Substitutions in a nanobody facing a bacterial protein domain

A phenylalanine on a loop was the most distinctive residue of the site, with several side chains of a 119-residue nanobody gathered around its ring. It belonged to the target, a bacterial large polyvalent protein-associated domain-containing protein. All structures and binding effects described here were predicted by computation, and none was measured in a laboratory.

Target sequence: MNGMNKTEGMTVEEVMRRDKRFRYMLLARLQSDCEYYLGFGNRSTGRLWAGDEARQIEWMTRLYDGFPEDEKPRWLTREEIAEYANRMLVDR

Starting nanobody sequence: QVQLQESGGGLVQAGGSLRLSCAASGYTSGIKIFAWYRQAPGKEREFVAAINIAGFTYYADSVKGRFTISRDNAKNTVYLQMNSLKPEDTAVYYCAAEVSRLTSITTYWGQGTQVTVSS

Co-folded model of the target and the binder:
Amino acid sequence: MNGMNKTEGMTVEEVMRRDKRFRYMLLARLQSDCEYYLGFGNRSTGRLWAGDEARQIEWMTRLYDGFPEDEKPRWLTREEIAEYANRMLVDR
Amino acid sequence: QVQLQESGGGLVQAGGSLRLSCAASGYTSGIKIFAWYRQAPGKEREFVAAINIAGFTYYADSVKGRFTISRDNAKNTVYLQMNSLKPEDTAVYYCAAEVSRLTSITTYWGQGTQVTVSS
């Protein structure tokens, strides 16, 4: 699925009003961009959907928390999001 | 462990097309993302394209619009369709896979396949 282009001005609140399929796909895209960033992408921010490391983690957290517990995706855990944060939010 | 075997390389005229394949075996369920890299004589190995398990793709600027990475999950195979080939695309092309664990990433590499683009 190649097409979850960020549109300017989209807020978390607007996204949370979208249907569940859209929200799962965006969360999957956010995770994919983190995996690329940490691996083959060599920490380039140019492919992060949210634009930078901090915004990326904030979006992932807010979208993840917005699902009821019984609707959380099976392919992502809160522990994994925390690990993305630890590895991506490196203090300089 | 993960084993990767590339195929499909060869000699092609400029402007032509070629399709590379990379078959994965072993611990394939742990692979999060596949990539193609290439290395021309005298140059450092460079990133070409990547695709994750959900199908999101990433491309180097030099190949965007000309190359397409895709995968067949049932066959554990990744493809690189190369169109509008140029002499500067001449290189050994390597398939790579990343297996991610919570705190580490392990990268596996194929042996490479030669692509030669004649002018």
């Amino acid at each position: 699925m190649n097409g979850m282009n960020k549109t300017e001005g989209m807020t978390v609140e607007e996204v949370m009003r979208r249907d569940k399929r859209f929200r799962y796909m965006l969360l999957a895209r956010l995770q994919s961009d983190c995996e690329y960033y940490l691996g083959f992408g060599n920490r380039s921010t140019g492919r992060l959907w949210a634009g930078d490391e901090a915004r990326q983690i904030e979006w992932m957290t807010r979208l993840y928390d917005g699902f009821p517990e019984d609707e959380k995706p099976r392919w992502l855990t809160r522990e994994e999001i925390a690990e993305y944060a630890n590895r991506m939010l490196v203090d300089r | 462990q993960v084993q990767l075997q590339e195929s499909g390389g060869g000699l092609v005229q400029a402007g032509g097309s070629l399709r590379l394949s990379c078959a994965a075996s072993g611990y394939t369920s742990g692979i999060k993302i596949f990539a193609w890299y290439r290395q021309a004589p005298g140059k450092e190995r460079e990133f070409v394209a990547a695709i994750n398990i959900a199908g999101f793709t990433y491309y180097a600027d030099s190949v965007k619009g000309r190359f397409t990475i895709s995968r067949d999950n049932a066959k554990n195979t990744v493809y690189l369709q190369m169109n509008s080939l140029k002499p500067e695309d001449t290189a050994v092309y390597y398939c790579a896979a990343e297996v991610s664990r919570l705190t580490s990433i392990t990268t596996y590499w194929g042996q490479g396949t030669q692509v030669t683009v004649s002018s």

That phenylalanine, target F40, lay just beyond a helix bearing S32, D33, E35 and Y36. The binder met this surface with its framework and its three variable loops, CDR1, CDR2 and CDR3. Every substitution was made in the binder, and each variant was compared with the best design so far, the current lead.

The first variant carried A35L in CDR1, where the alanine rested against target F40. The substitution lowered predicted affinity. No reliable bound structure emerged, but leucine may have been too bulky for the space beside the ring.

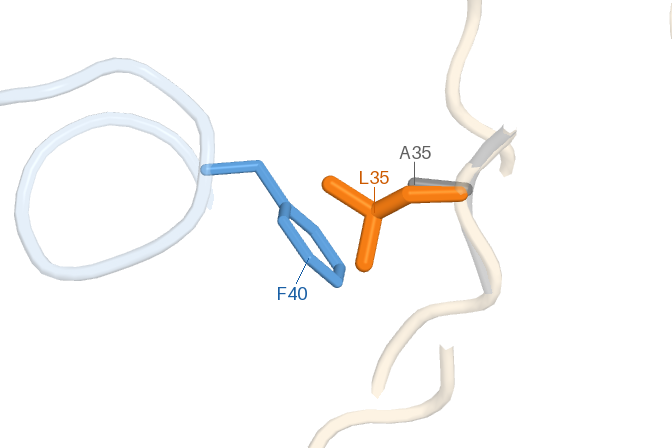
A35L is overlaid on the earlier pose near target F40, with the old side chain gray, the new one orange and the target residue blue. Only one of the repeated predictions is pictured each time, with dashes for its possible hydrogen bonds; a bond that most other predictions lack is treated as absent in the text.

The next variant combined F56H, A97Q and I105L. In CDR2, F56 lay against target M1, A28, R29 and S32, while in CDR3, A97 grazed target F40 and I105 met target L38 and R87. Together the substitutions seemed unfavorable to modelled binding. Without a dependable model of the complex, and with three changes at once, the cause remained open.

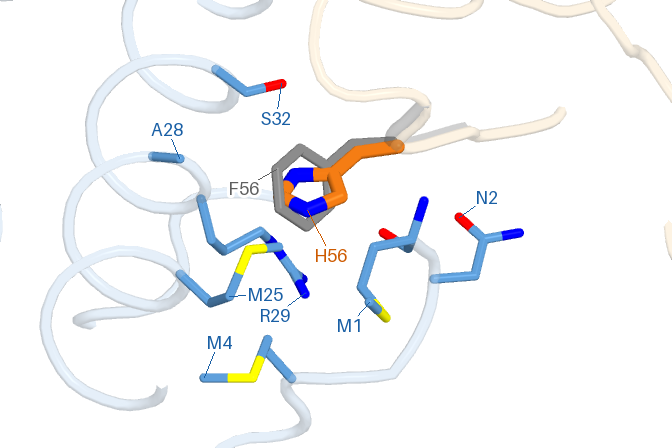
F56H is overlaid on the earlier pose near target M1, A28, R29 and S32.

Another variant joined I33L, G55Y and F56Y. Binder I33 touched target Y36 and F40, G55 had no lasting contact, and F56 covered the patch around target A28. Affinity was estimated to be lower than that of the current lead. The binding geometry was uncertain, and either reshaped packing or added bulk could have been responsible.

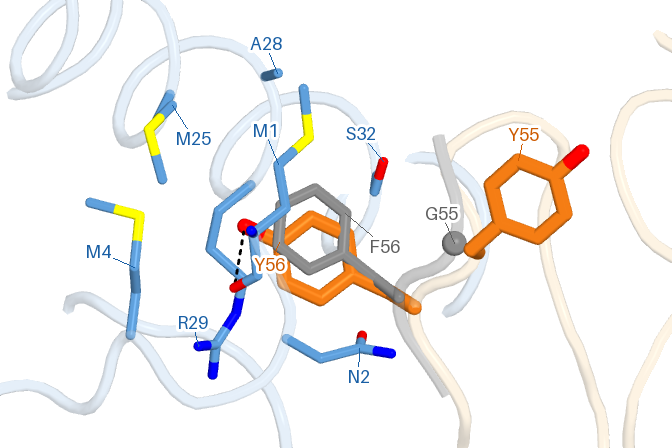
F56Y and G55Y are shown with target M1, M25, A28, R29 and S32.

F56R alone replaced the ring lying on target M1, A28, R29 and S32. Predicted recognition of the target was poorer than in the current lead. The variant could not be placed reliably, but arginine plausibly sacrificed aromatic packing and brought a positive charge near target R29.

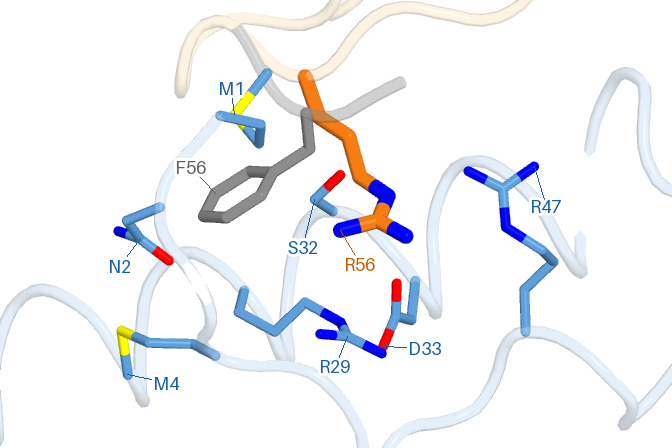
F56R is shown with target M1, R29, S32, D33 and R47.

K32G removed a CDR1 lysine that only brushed target E35. This reduced predicted affinity, and the starting design remained the lead. No trustworthy pose was obtained, though glycine may have loosened the loop or removed a useful charge near an acidic surface.

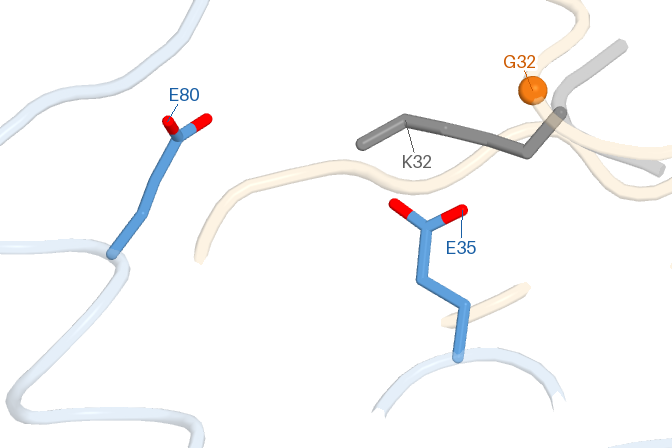
K32G is shown with target E35 and E80.

Y59D, E98Q and S100R were then made together. The backbone of binder Y59 hydrogen-bonded to target R47. In CDR3, E98 lay against target G39 and F40 and bonded to the F40 backbone, while S100 hydrogen-bonded to target E35. The combination appeared highly favorable to predicted binding and became the current lead.

Binder D59 scarcely reached target R47, Q98 kept the glutamate's contacts, and R100 lay along target E35 and L38, forming a salt bridge with E35. A more positive CDR3 may have suited this acidic region, but no single substitution could be credited.

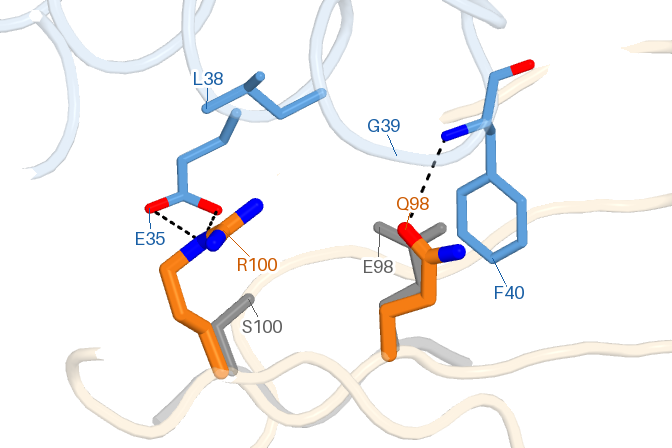
E98Q and S100R are shown with target E35, L38, G39 and F40.

Y58H altered a CDR2 tyrosine that hydrogen-bonded to the backbones and side chains of target S32 and D33 and leaned on D33, Y36 and R47. Estimated affinity fell far below that of the current lead. Histidine kept the side-chain bonds and packing but lost the backbone bonds, and binder A50 parted from target Y36. The shorter ring probably could not reach the backbone, and new contacts elsewhere did not compensate.

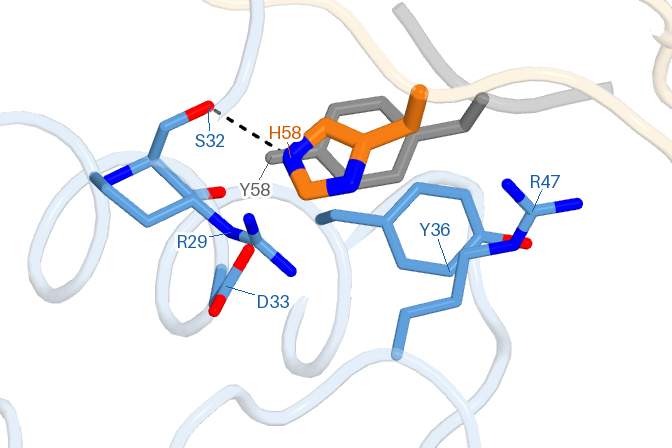
Y58H is shown with target S32, D33, Y36 and R47.

A96I enlarged a CDR3 alanine that sat against target F40. Modelled recognition was much poorer than in the current lead. Despite its size, isoleucine hardly met F40, and binder I33 and A50 both lost contact with target Y36. The branched side chain may have pushed the surfaces out of register.

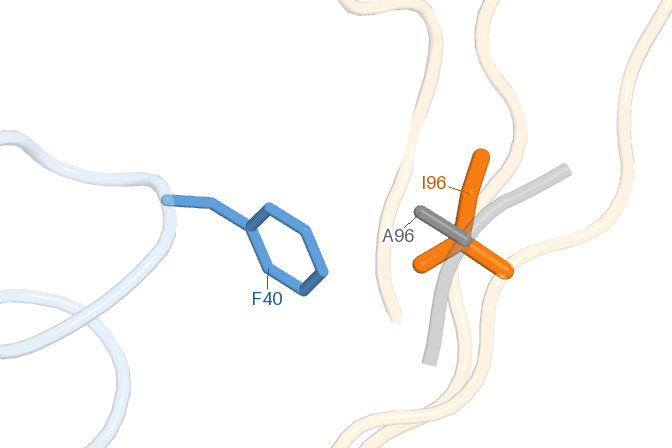
A96I is shown with target F40.

K32R exchanged the CDR1 lysine, which in this lead rested against target E35, for another basic residue. It raised predicted affinity greatly and was carried forward. Arginine formed salt bridges with both target E35 and E80. Its broad guanidinium group probably spanned the two carboxylates in a way that lysine's single amino group could not.

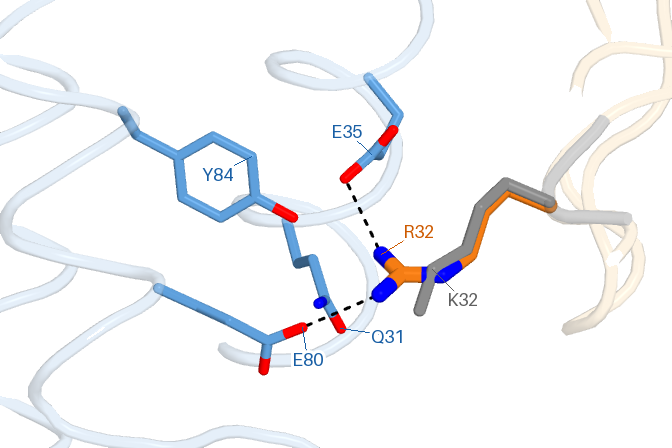
K32R is shown with target Q31, E35, E80 and Y84.

F34M changed a CDR1 residue that made only glancing contact with target F40. It seemed inconsequential for computed binding and was not retained. Methionine was equally peripheral, which suggested that this side chain contributed little to the interface.

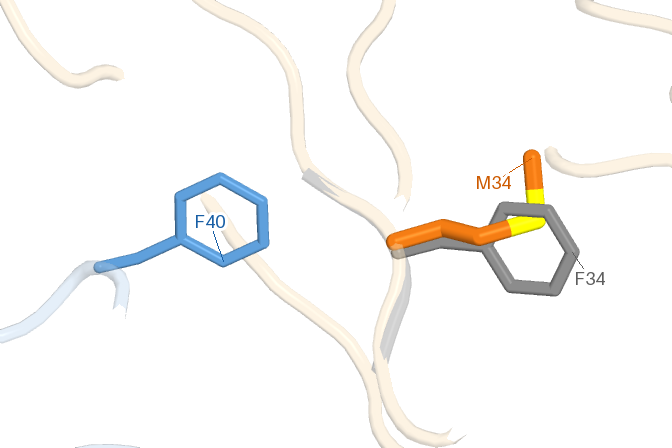
F34M is shown with target F40.

N52S shortened a CDR2 residue that both touched and hydrogen-bonded to target S32. Affinity was estimated to be higher, and the variant became the current lead. Serine kept both interactions, while binder Y58 lost its bond to the side chain of target S32. The contacts did not explain the gain, although a smaller residue may have fitted more easily.

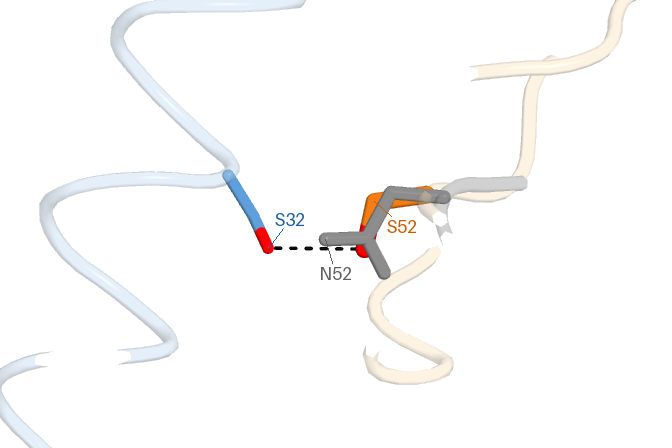
N52S is shown with target S32.

R100D reversed the charge of an arginine that now lay against target E35 and Y84, with a salt bridge to the former and a hydrogen bond to the latter. Predicted recognition was about equal to that of the current lead, which was kept. Aspartate sat near the like charge of target E35 but paired with target R87, and binder R32 lost its bridge to target E80. The new pairing may have offset the losses.

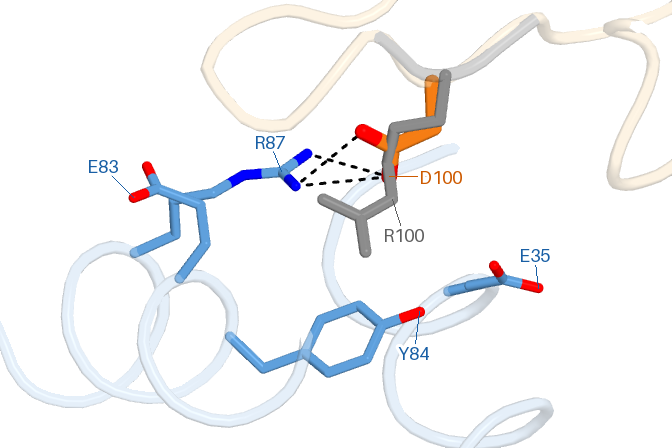
R100D is shown with target E35, E83, Y84 and R87.

F34T, F56Y and Y58N were tested as a set. Binder F34 skimmed target F40, F56 covered target M1, A28, R29 and S32, and Y58 held the backbone of target S32 and D33. The set sharply lowered predicted affinity.

Binder Y56 traded target M1 and A28 for M4 and a bond to the M25 backbone. Binder N58 bonded to target R47 but no longer to S32 or D33. That loss echoed Y58H and was a likely contributor, though the three effects could not be separated.

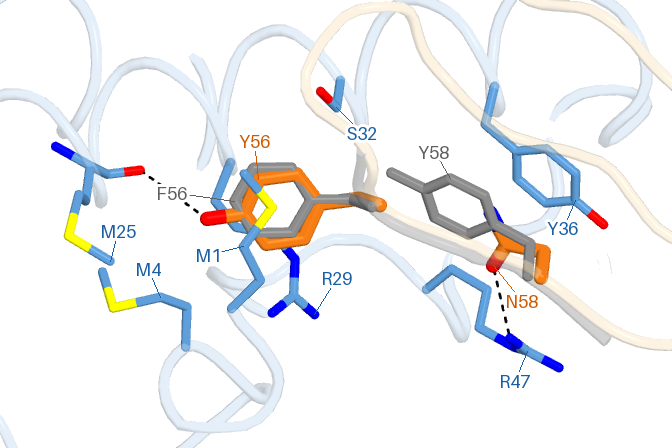
F56Y and Y58N are shown with target M4, M25, R29, S32, Y36 and R47.

A96Q put a longer, polar side chain in place of the alanine against target F40. In the current lead, it appeared strongly unfavorable to modelled binding. Glutamine still touched F40, but binder R32 lost its hold on target E35, and binder I33 left target Y36. As with isoleucine, extra volume here seemed to displace contacts elsewhere.

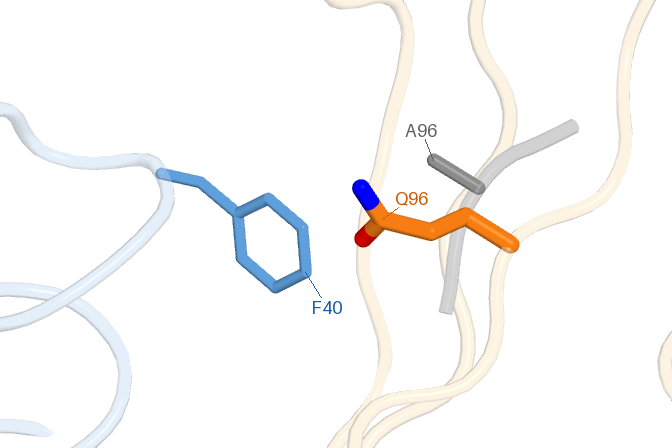
A96Q is shown with target F40.

A further variant carried D59K, Q98I and R100Q. Binder D59 lay at the fringe of target R47, Q98 met target G39 and F40 and bonded to the F40 backbone, and R100 engaged target E35 and Y84. Its estimated affinity was below that of the current lead.

Binder K59 remained marginal, I98 kept the packing without the hydrogen bond, and Q100 hardly reached target E35. Binder T107 also lost target F40. Since position 100 had tolerated aspartate, the missing bond at position 98 was a reasonable suspect, but it was not tested alone.

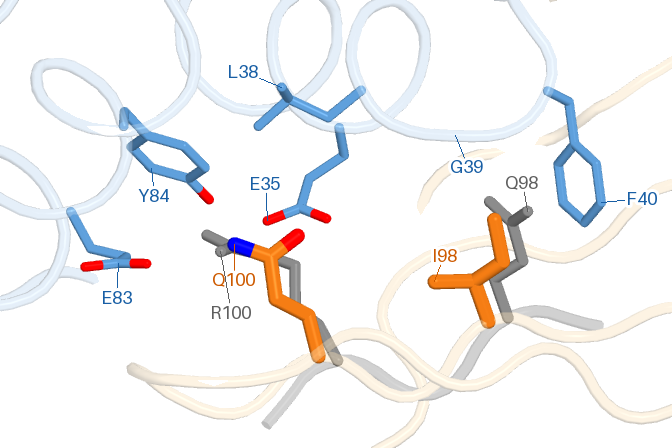
Q98I and R100Q are shown with target E35, G39, F40 and Y84.

I105T replaced a CDR3 isoleucine resting on target L38. Computed recognition roughly matched that of the current lead, so isoleucine stayed. Threonine gave up L38 and hydrogen-bonded to target R87, apparently an even exchange of a nonpolar contact for a polar one.

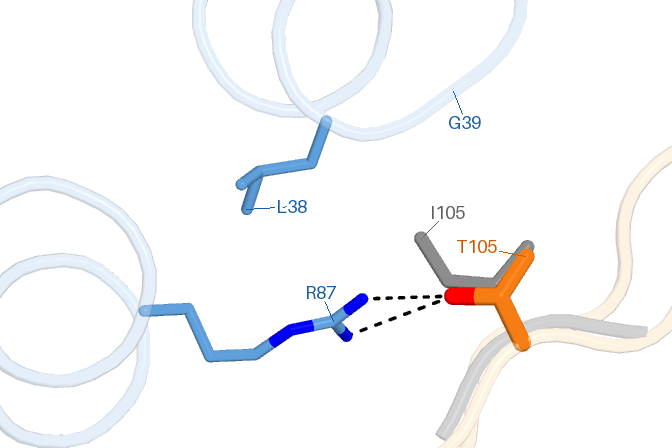
I105T is shown with target L38, G39 and R87.

R100H changed the arginine that engaged target E35 and Y84. It left predicted affinity essentially unchanged and was not adopted. Histidine touched E35 without a salt bridge, while binder R32 lost its bridge to target E80 and bonded to target Q31. Arginine at position 100 thus seemed dispensable, at least with binder R32 present.

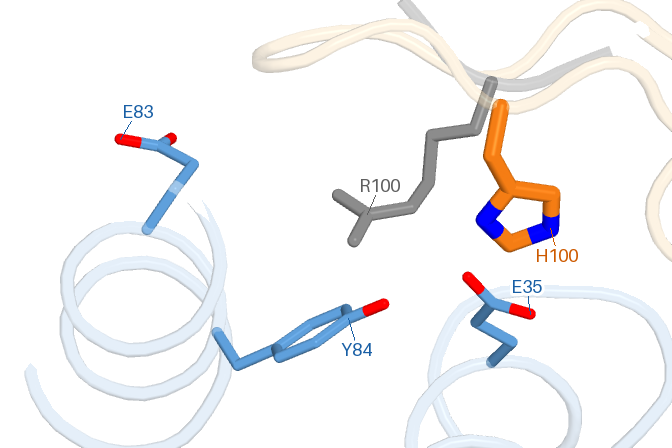
R100H is shown with target E35, E83 and Y84.

The best design overall carried K32R, N52S, Y59D, E98Q and S100R. Its predicted binding was far better than that of the starting nanobody, and its interface was modelled with confidence.

Final nanobody sequence: QVQLQESGGGLVQAGGSLRLSCAASGYTSGIRIFAWYRQAPGKEREFVAAISIAGFTYDADSVKGRFTISRDNAKNTVYLQMNSLKPEDTAVYYCAAQVRRLTSITTYWGQGTQVTVSS

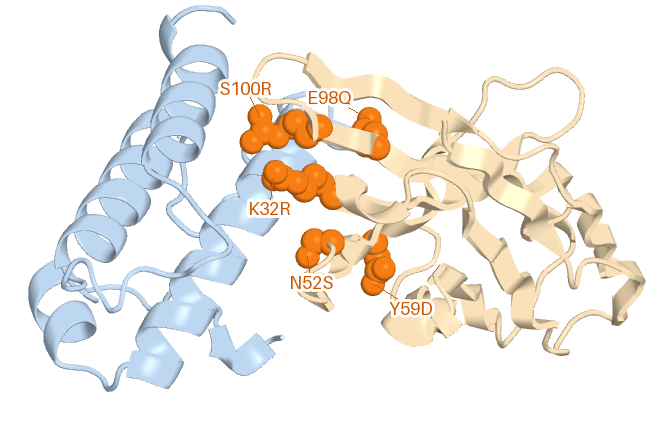
The final complex is shown with the target pale blue, the binder pale orange and the side chains that differ from the start as orange spheres.

The predictions favored a binder that enclosed target F40 with I33, A35, Y37, A96, Q98 and T107, and covered target Y36 with I33, F47, A50 and Y58. Binder positions 35 and 96 did best as alanine, and the leads always had a residue at 98 that could hydrogen-bond to the target backbone. Along the target helix, the preferred binder residues were tyrosine at 58 for its backbone bonds, phenylalanine at 56 for packing, and serine at 52. Arginine at binder position 32 suited the acidic pair of target E35 and E80.

Binder positions 34, 100 and 105 accepted the single substitutions tried. The changes to avoid, according to the predictions, were added bulk at 35 or 96, a shorter side chain at 58, arginine in place of the ring at 56, and glycine at 32.